Interviewer: The target is a Fis family transcriptional regulator from Paraburkholderia.

Target sequence: MDRSSAIERSLACHLALAACRDGHGNTHLINELMRAVYLGWYLQRAGYGNLPAEQFKIAEYAVENTLAHAHKTGEWRLEPDVISDFEALLCLHDAQLAKARLHEVQDAERQLLNFLKGKSDSPIPGSP

Starting minibinder sequence: QPFQELIRGVLKDIYGITDEQLKEFDKIFDKEEAKLKKILKAKDYGDEEALRITFRYFVKLFERIVKKFQ

Predicted structure:
């Protein structure tokens, strides 16, 4: 992937996490974090990284819980106890974007798009 | 500068930082970027480590600006 584009995407994710930690999140920022979780999973399946699947599942639940909470209350905040888990996932994703070839990132993005369009369950293994 | 524009956008659109305060942010950013370049020049970091230092530095700068103007 182009180095400048990878760096900008990585910084955007870190800023999104900081804003959602502080209660300044919104739909766009939460979707950025959700995108990072699933792309991180697909890129790991492609051979980039070795974070336990449970860590991806925790991050997925955190985003889902935030969305459900925001629908009820209007507050877009990630729970404080998941922030370190998200930070670890974003550090992995920084390395993935720096190392992965463009076509591998595009393949991961296509898989994410197909998942979002389908009615399939989450690609991340694990029980609720 | 792409990092400056990205941070600036979040400060303005998400945190509601005023145009006057963003002018001060721009001055602080210039000084902090110069400091970061000096830090990265002082030691021959690998590319991945230099990147981690860079992201940590700019996220901390962002947090400082939010505290300063909020």
């Amino acid at each position: 992937m182009d180095r400048s584009s990878a760096i900008e995407r990585s910084l955007a994710c870190h800023l999104a996490l900081a804003a959602c930690r502080d209660g300044h999140g919104n739909t766009h920022l939460i979707n950025e974090l959700m995108r990072a979780v699933y792309l991180g999973w697909y890129l790991q399946r492609a051979g980039y990284g070795n974070l336990p699947a449970e860590q991806f599942k925790i991050a997925e639940y955190a985003v889902e819980n935030t969305l459900a909470h925001a629908h009820k209350t209007g507050e877009w905040r990630l729970e404080p106890d998941v922030i370190s888990d998200f930070e670890a996932l974003l550090c992995l994703h920084d390395a993935q974007l720096a190392k992965a070839r463009l076509h591998e990132v595009q393949d991961a993005e296509r898989q994410l798009l197909n998942f979002l369009k389908g009615k399939s369950d989450s690609p991340i293994p694990g029980s609720p | 500068q792409p990092f400056q524009e990205l941070i600036r956008g979040v400060l303005k659109d998400i945190y509601g930082i005023t145009d006057e305060q963003l002018k001060e942010f721009d001055k602080i950013f210039d000084k902090e970027e110069a400091k970061l370049k000096k830090i990265l020049k002082a030691k021959d970091y690998g590319d991945e480590e230099a990147l981690r230092i860079t992201f940590r530095y700019f996220v901390k700068l962002f947090e400082r600006i939010v505290k300063k103007f909020q």

All structures and binding effects here are computed predictions, with nothing measured experimentally.

What happens with L6->F in the binder's first helix, where leucine rests against target L11, A12 and L15?

Designer: It ranks worse than the starting design, and the binder has no reliable placement on the target. A broad, rigid ring may suit this hydrophobic patch less well than leucine does. The start remains the parent sequence, on which further variants are built.

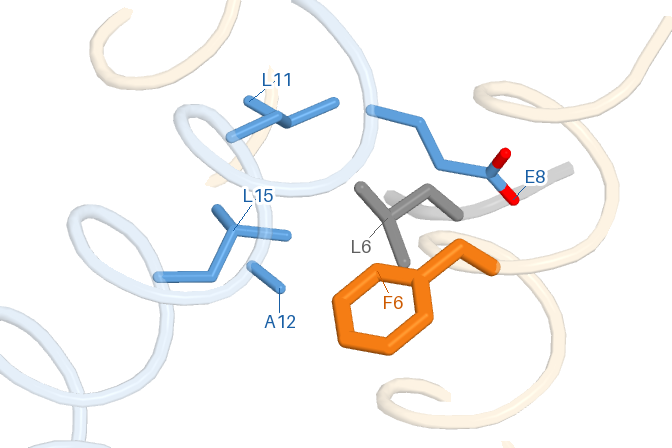
Binder L6->F is shown with the old side chain gray, the new one orange, and target E8, L11, A12 and L15 blue. In every panel, a dashed line is a polar contact in that particular model; some don't hold up in repeat predictions, and the text doesn't count them.

Interviewer: In the binder's third helix, E63 forms a salt bridge with target R21. What about E63->P?

Designer: That scores below the parent sequence, and the binding arrangement is uncertain. Proline has no charge to pair with arginine and no amide hydrogen to support a helix, so either loss could matter.

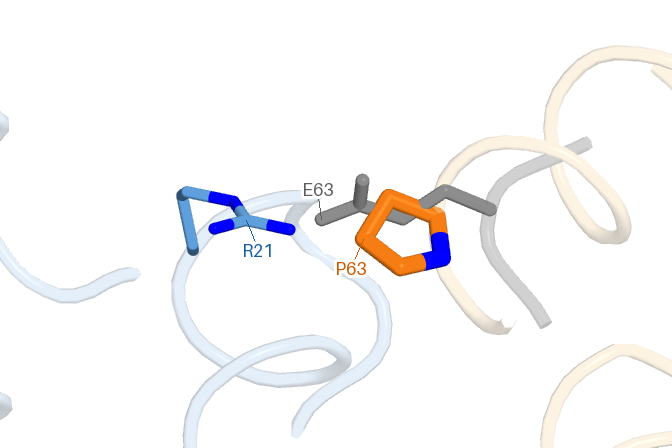
Binder E63->P appears beside target R21.

Interviewer: Suppose L6->W is paired with E48->Q. The leucine touches target L11, A12 and L15, while the third-helix glutamate pairs with target K99.

Designer: The pair is predicted to weaken binding. No dependable complex emerges. Tryptophan may be too bulky, and neutral glutamine cannot keep a salt bridge, but their effects cannot be separated.

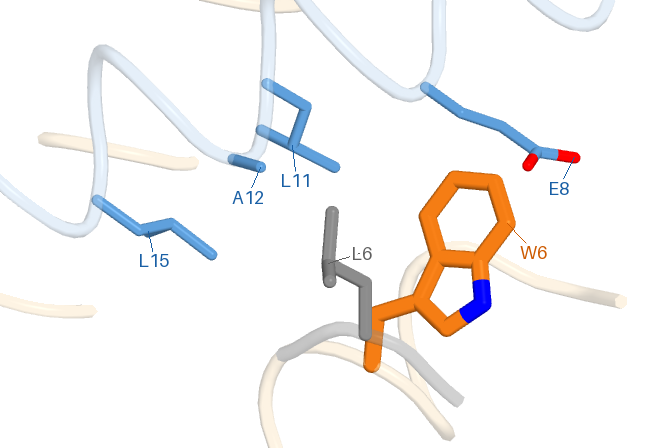
Binder L6->W is drawn with target E8, L11, A12 and L15.

Interviewer: Near the start of the binder's first helix, F3 lies against target I7 and L11. How does F3->N fare?

Designer: It ranks far better and becomes the parent sequence. Asparagine keeps only the contact with target L11. Elsewhere, binder T54 now reaches target I7 and binder L51 reaches target R3, while binder D47 loses its salt bridge to target R3 and binder F62 leaves target A18. Removing the ring may let the third helix settle more favorably around target I7, so a hydrophobic contact is not always worth its bulk.

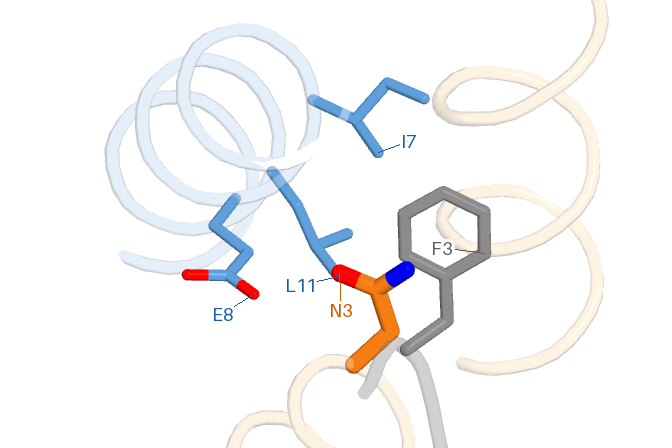
Binder F3->N is shown near target I7, E8 and L11.

Interviewer: With binder N3 carried forward, what does E63->W do in place of the salt bridge to target R21?

Designer: It is expected to hurt a great deal, and the binder's position becomes unclear. Tryptophan suits a helix better than proline, yet both lose ground here, which suggests that the negative charge matters.

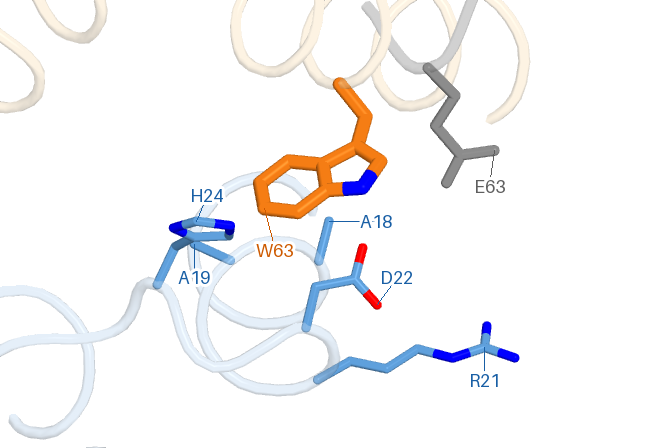
Binder E63->W appears with target A18, A19, R21, D22 and H24.

Interviewer: Consider L6->Y with Y15->H, both in the first helix. The leucine now touches target A12 and L15. The tyrosine touches target A19 and H24 and hydrogen-bonds to target D22.

Designer: This variant scores far below the parent sequence, with no trustworthy placement. Another ring at position 6 may fit awkwardly, and the shorter histidine may not reach target D22. Either could be responsible.

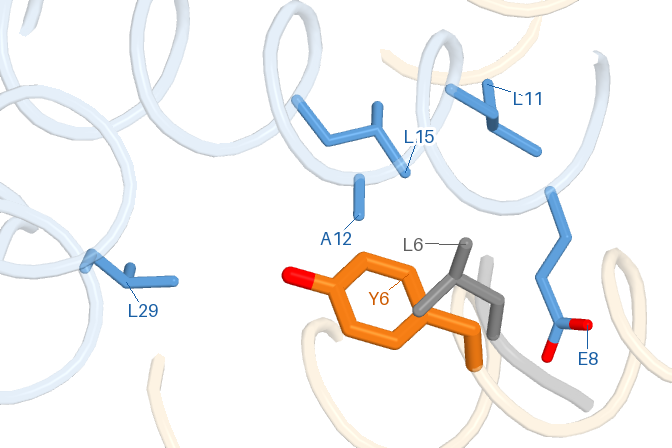
Binder L6->Y is drawn among target E8, L11, A12, L15 and L29.

Interviewer: And L6->F together with L51->P? Binder L6 meets target A12 and L15, while binder L51, in the third helix, meets target R3, A6, I7 and A98.

Designer: Predicted binding is much weaker. The phenylalanine is accommodated this time, against target L11, A12 and L15, but proline retains only target R3 and I7. Binder P2 and F58 lose contact with target E8 and L11, respectively, although the backbone of binder I14 gains a hydrogen bond to target H24. Proline plausibly disturbs the helix and fills its site poorly, though the ring may share the blame.

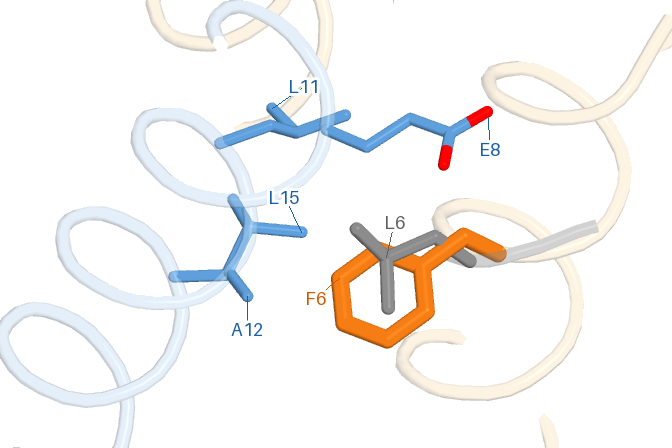
Binder L6->F is shown alongside target E8, L11, A12 and L15.

Interviewer: What about Y15->F with A50->N? The tyrosine engages target A19, D22 and H24, and the third-helix alanine only grazes target R3.

Designer: Together they rank far worse, and the complex is too uncertain to read. Phenylalanine lacks the hydroxyl for bonding to target D22, a possible cause. However, asparagine also favors helices less than alanine does.

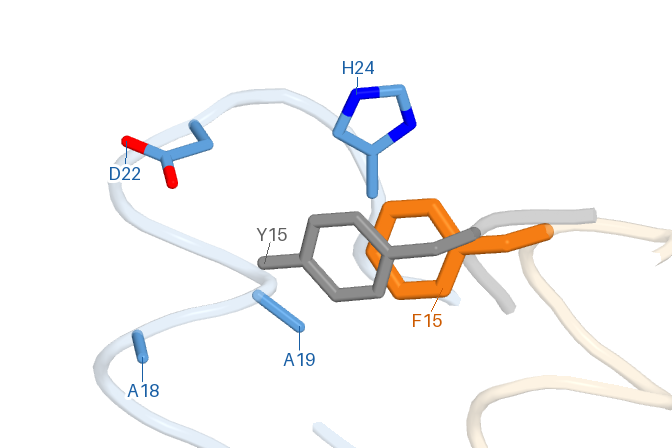
Binder Y15->F appears near target A18, A19, D22 and H24.

Interviewer: Take the third-helix neighbors F62->V and E63->V. The ring rests on target L15, and the glutamate pairs with target R21.

Designer: They are predicted to weaken binding greatly. The binder sits differently, with its V62 against target L11 and its V63 against target I7, E8 and L11. Losing both the ring and the charge probably removes what held this end in place.

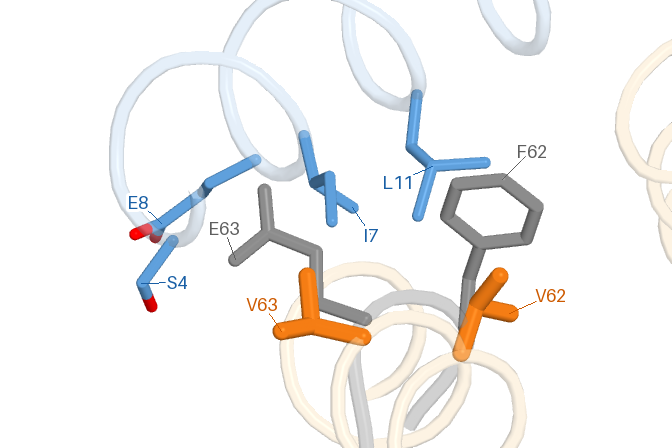
Binder E63->V and F62->V are shown with target S4, I7, E8 and L11, with the old binder laid onto the new pose.

Interviewer: Binder I7 and F58 touch target L11 from the first and third helices. What follows from I7->P plus F58->L?

Designer: The variant falls far below the parent sequence and has no convincing docking arrangement. Proline may distort the first helix, while leucine offers less surface than phenylalanine. Both could loosen the packing around target L11.

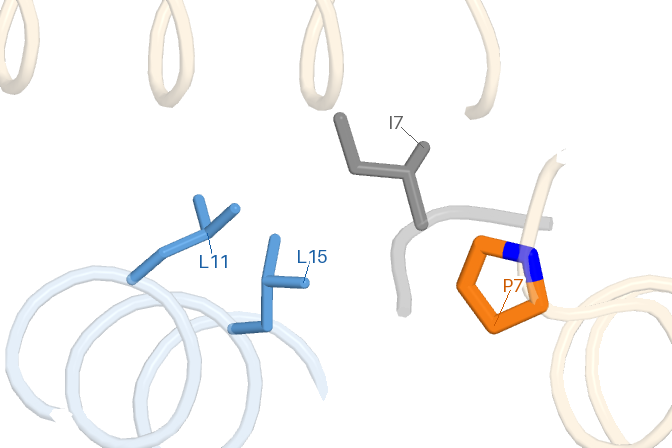
Binder I7->P is shown near target L11 and L15, with the variant laid onto the earlier design's pose.

Interviewer: Binder R52, in the third helix, has no consistent contact with the target. How does R52->G compare?

Designer: It ranks about the same, so the parent sequence keeps arginine. Glycine makes no lasting contact either, though binder D47 regains its salt bridge to target R3. This side chain seems to contribute little here.

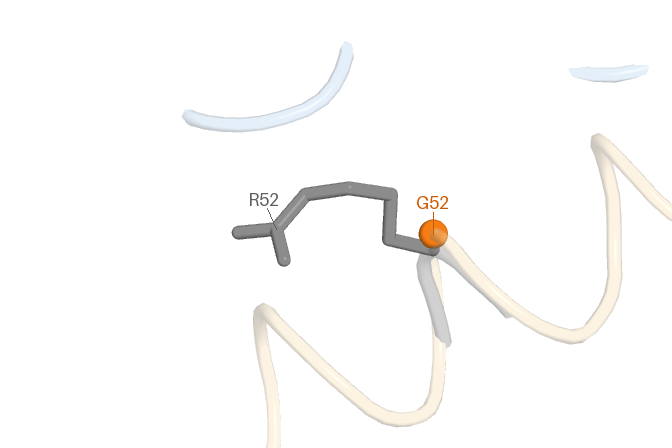
Binder R52->G is shown with no target residue close enough to draw.

Interviewer: What of I7->N with I14->L in the first helix? Binder I7 touches target L11, and binder I14 touches target H24 and L29.

Designer: That combination scores far worse, leaving the binder's placement unresolved. A polar asparagine at position 7 may be a poor partner for target L11, but the altered branching at position 14 could also count.

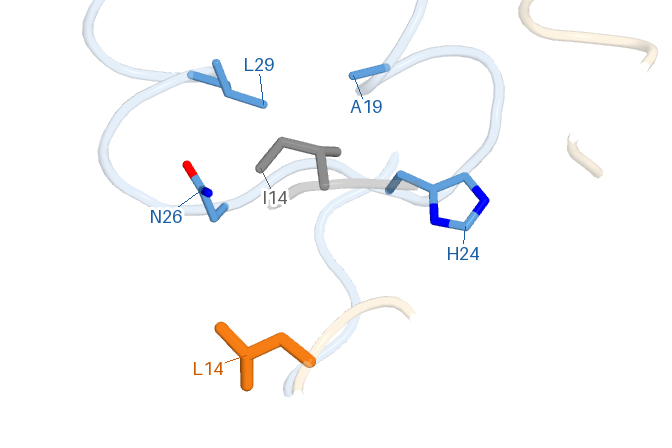
Binder I14->L appears with target A19, H24, N26 and L29, with the variant superimposed on the earlier design's pose.

Interviewer: Suppose I14->V comes with L40->I. The isoleucine lies against target H24 and L29, while the second-helix leucine just brushes target R3.

Designer: The pair is expected to hurt. Valine keeps both contacts and adds a backbone hydrogen bond to target H24, while binder I40 has no regular partner on the target. Binder D47 pairs with target R3 again, but binder L6 trades target A12 and L15 for E8. That lost hydrophobic packing may outweigh the gains.

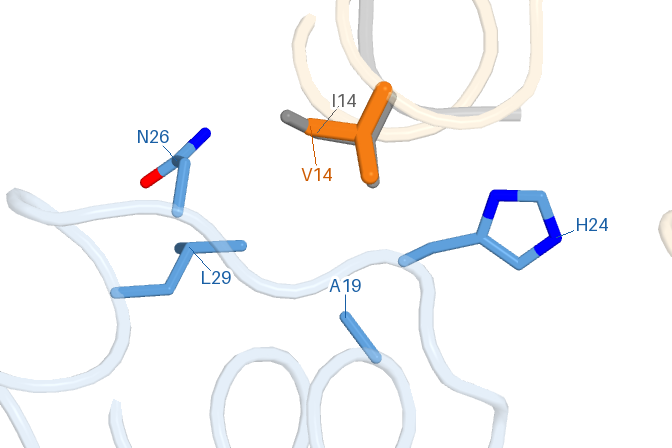
Binder I14->V is drawn beside target A19, H24, N26 and L29.

Interviewer: And P2->A with I14->A, at opposite ends of the first helix? The proline touches target E8, and the isoleucine touches target H24 and L29.

Designer: This variant is predicted to strengthen binding, and both replacements enter the parent sequence. Binder A2 still touches target E8, while binder A14 gives up side-chain packing and hydrogen-bonds to target H24 through its backbone. Binder V10 takes up target L29, binder D47 pairs with target R3, and binder L6 exchanges target L15 for E8. Binder L51 and V59 lose target R3 and H14, respectively.

Alanine may favor the helix or let it sit closer to the target's loop. The hydrogen bond alone is no explanation, since the valine variant has it too, and neither replacement can take sole credit.

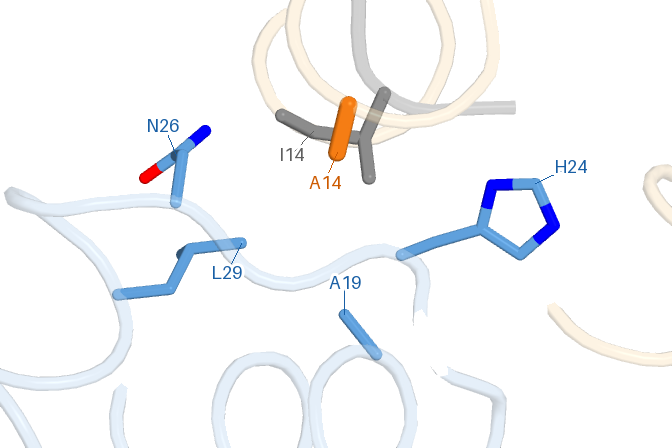
Binder I14->A is shown with target A19, H24, N26 and L29.

Interviewer: From there, what do Y15->S and D47->Y do? The tyrosine engages target A19, D22 and H24, and the third-helix aspartate has its salt bridge to target R3.

Designer: They rank worse. Serine touches target H24 and makes backbone hydrogen bonds with it, but loses target A19 and D22. Binder Y47 lies against target R3 without the charge pairing. Binder D13 gains hydrogen bonds to target N26 and binder I7 reaches target L15, while binder A2, V10 and A14 lose their respective links to target E8, L29 and H24. The new contacts apparently do not repay the losses.

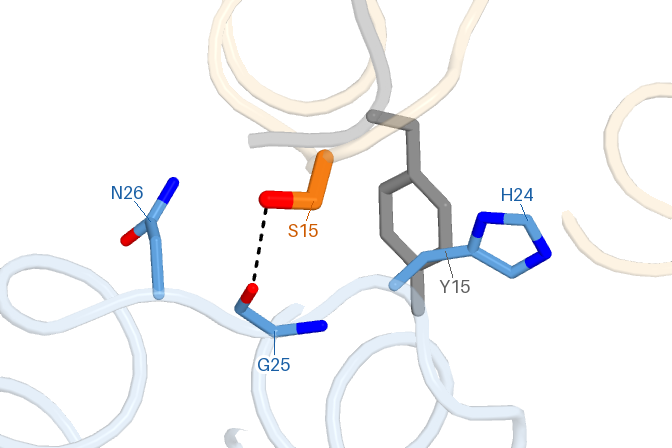
Binder Y15->S appears with target H24, G25 and N26, with the old binder superimposed on the new pose.

Interviewer: How about F58->V alone, where the third-helix ring meets target L11?

Designer: It scores below the parent sequence. Valine still touches target L11, and binder F55 and F62 gain target I7 and A18, respectively. However, binder E48 leaves target A95 and A98, and binder A50 leaves target R3. The larger side chain may help seat the whole helix.

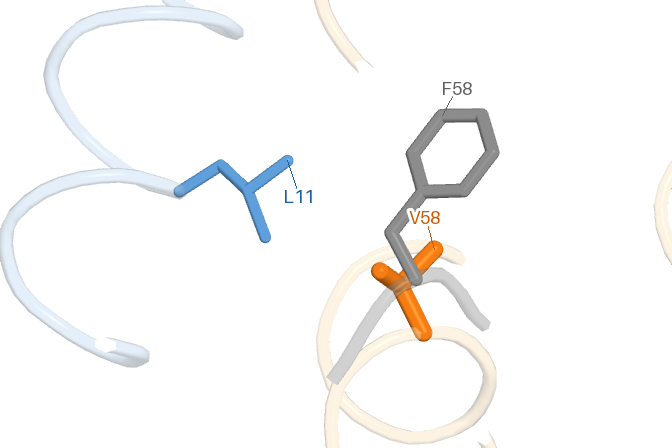
Binder F58->V is drawn next to target L11.

Interviewer: In the same helix, binder T54 touches target I7. What does T54->H change?

Designer: The ranking is essentially unchanged, and threonine stays. Histidine also touches target I7. The backbone of binder Y45 gains a hydrogen bond to target R3, and binder V59 regains target H14. Meanwhile, binder A50 loses target R3, and binder R52 loses a salt bridge to target D94 that this parent sequence has. These shifts may roughly cancel.

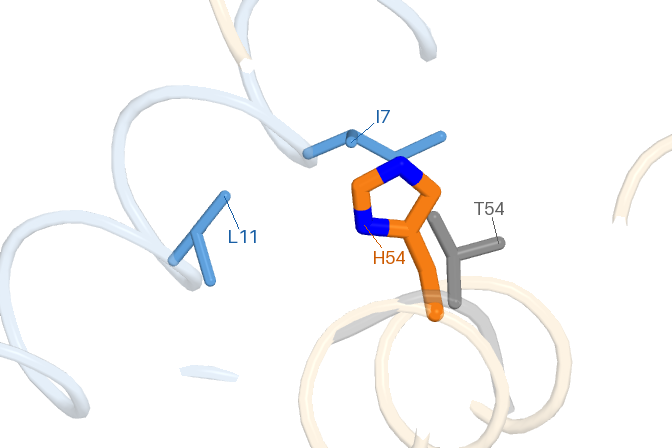
Binder T54->H is shown beside target I7 and L11.

Interviewer: Which design ranks best overall?

Designer: The one carrying P2->A, F3->N and I14->A. It scores far above the start, and its interface is predicted with confidence.

Final sequence: QANQELIRGVLKDAYGITDEQLKEFDKIFDKEEAKLKKILKAKDYGDEEALRITFRYFVKLFERIVKKFQ

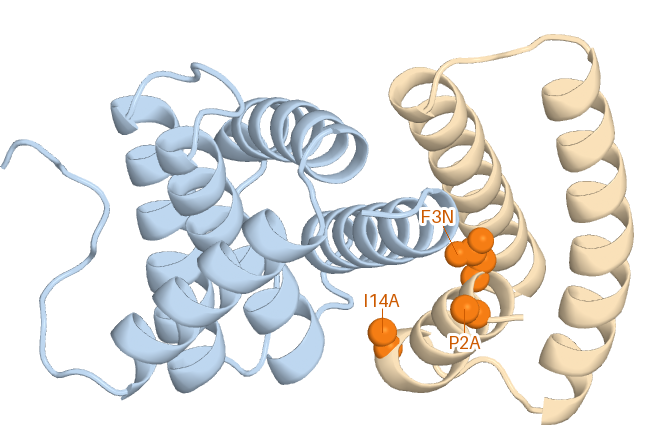
The whole final complex shows the target in pale blue and the binder in pale orange, with the side chains from P2->A, F3->N and I14->A as orange spheres.

Interviewer: So what does this target want from a binder?

Designer: The predictions favor a hydrophobic center built from the first and third helices. Aliphatic side chains at binder L6, I7 and V10 cover target L11, A12, L15 and L29. Binder L51 fits among target A6, I7 and A98, while rings at binder F55, F58 and F62 cover target L11, H14 and L15. Of those rings, only position 58 is tested alone.

Around that center, they favor matched polar partners: acidic binder D47, E48 and E63 facing target R3, K99 and R21, respectively, and binder Y15 offering its hydroxyl to target D22. The evidence is clearest for binder E63, since the others change only in pairs. Less bulk is favored at binder position 3, where asparagine scores far above phenylalanine, and alanines at positions 2 and 14 help when introduced together.

The predictions argue against aromatic rings at binder position 6, valine at 58 and losing the acid at 63. With less certainty about the cause, they also discourage replacing binder Y15 or putting proline inside either contacting helix.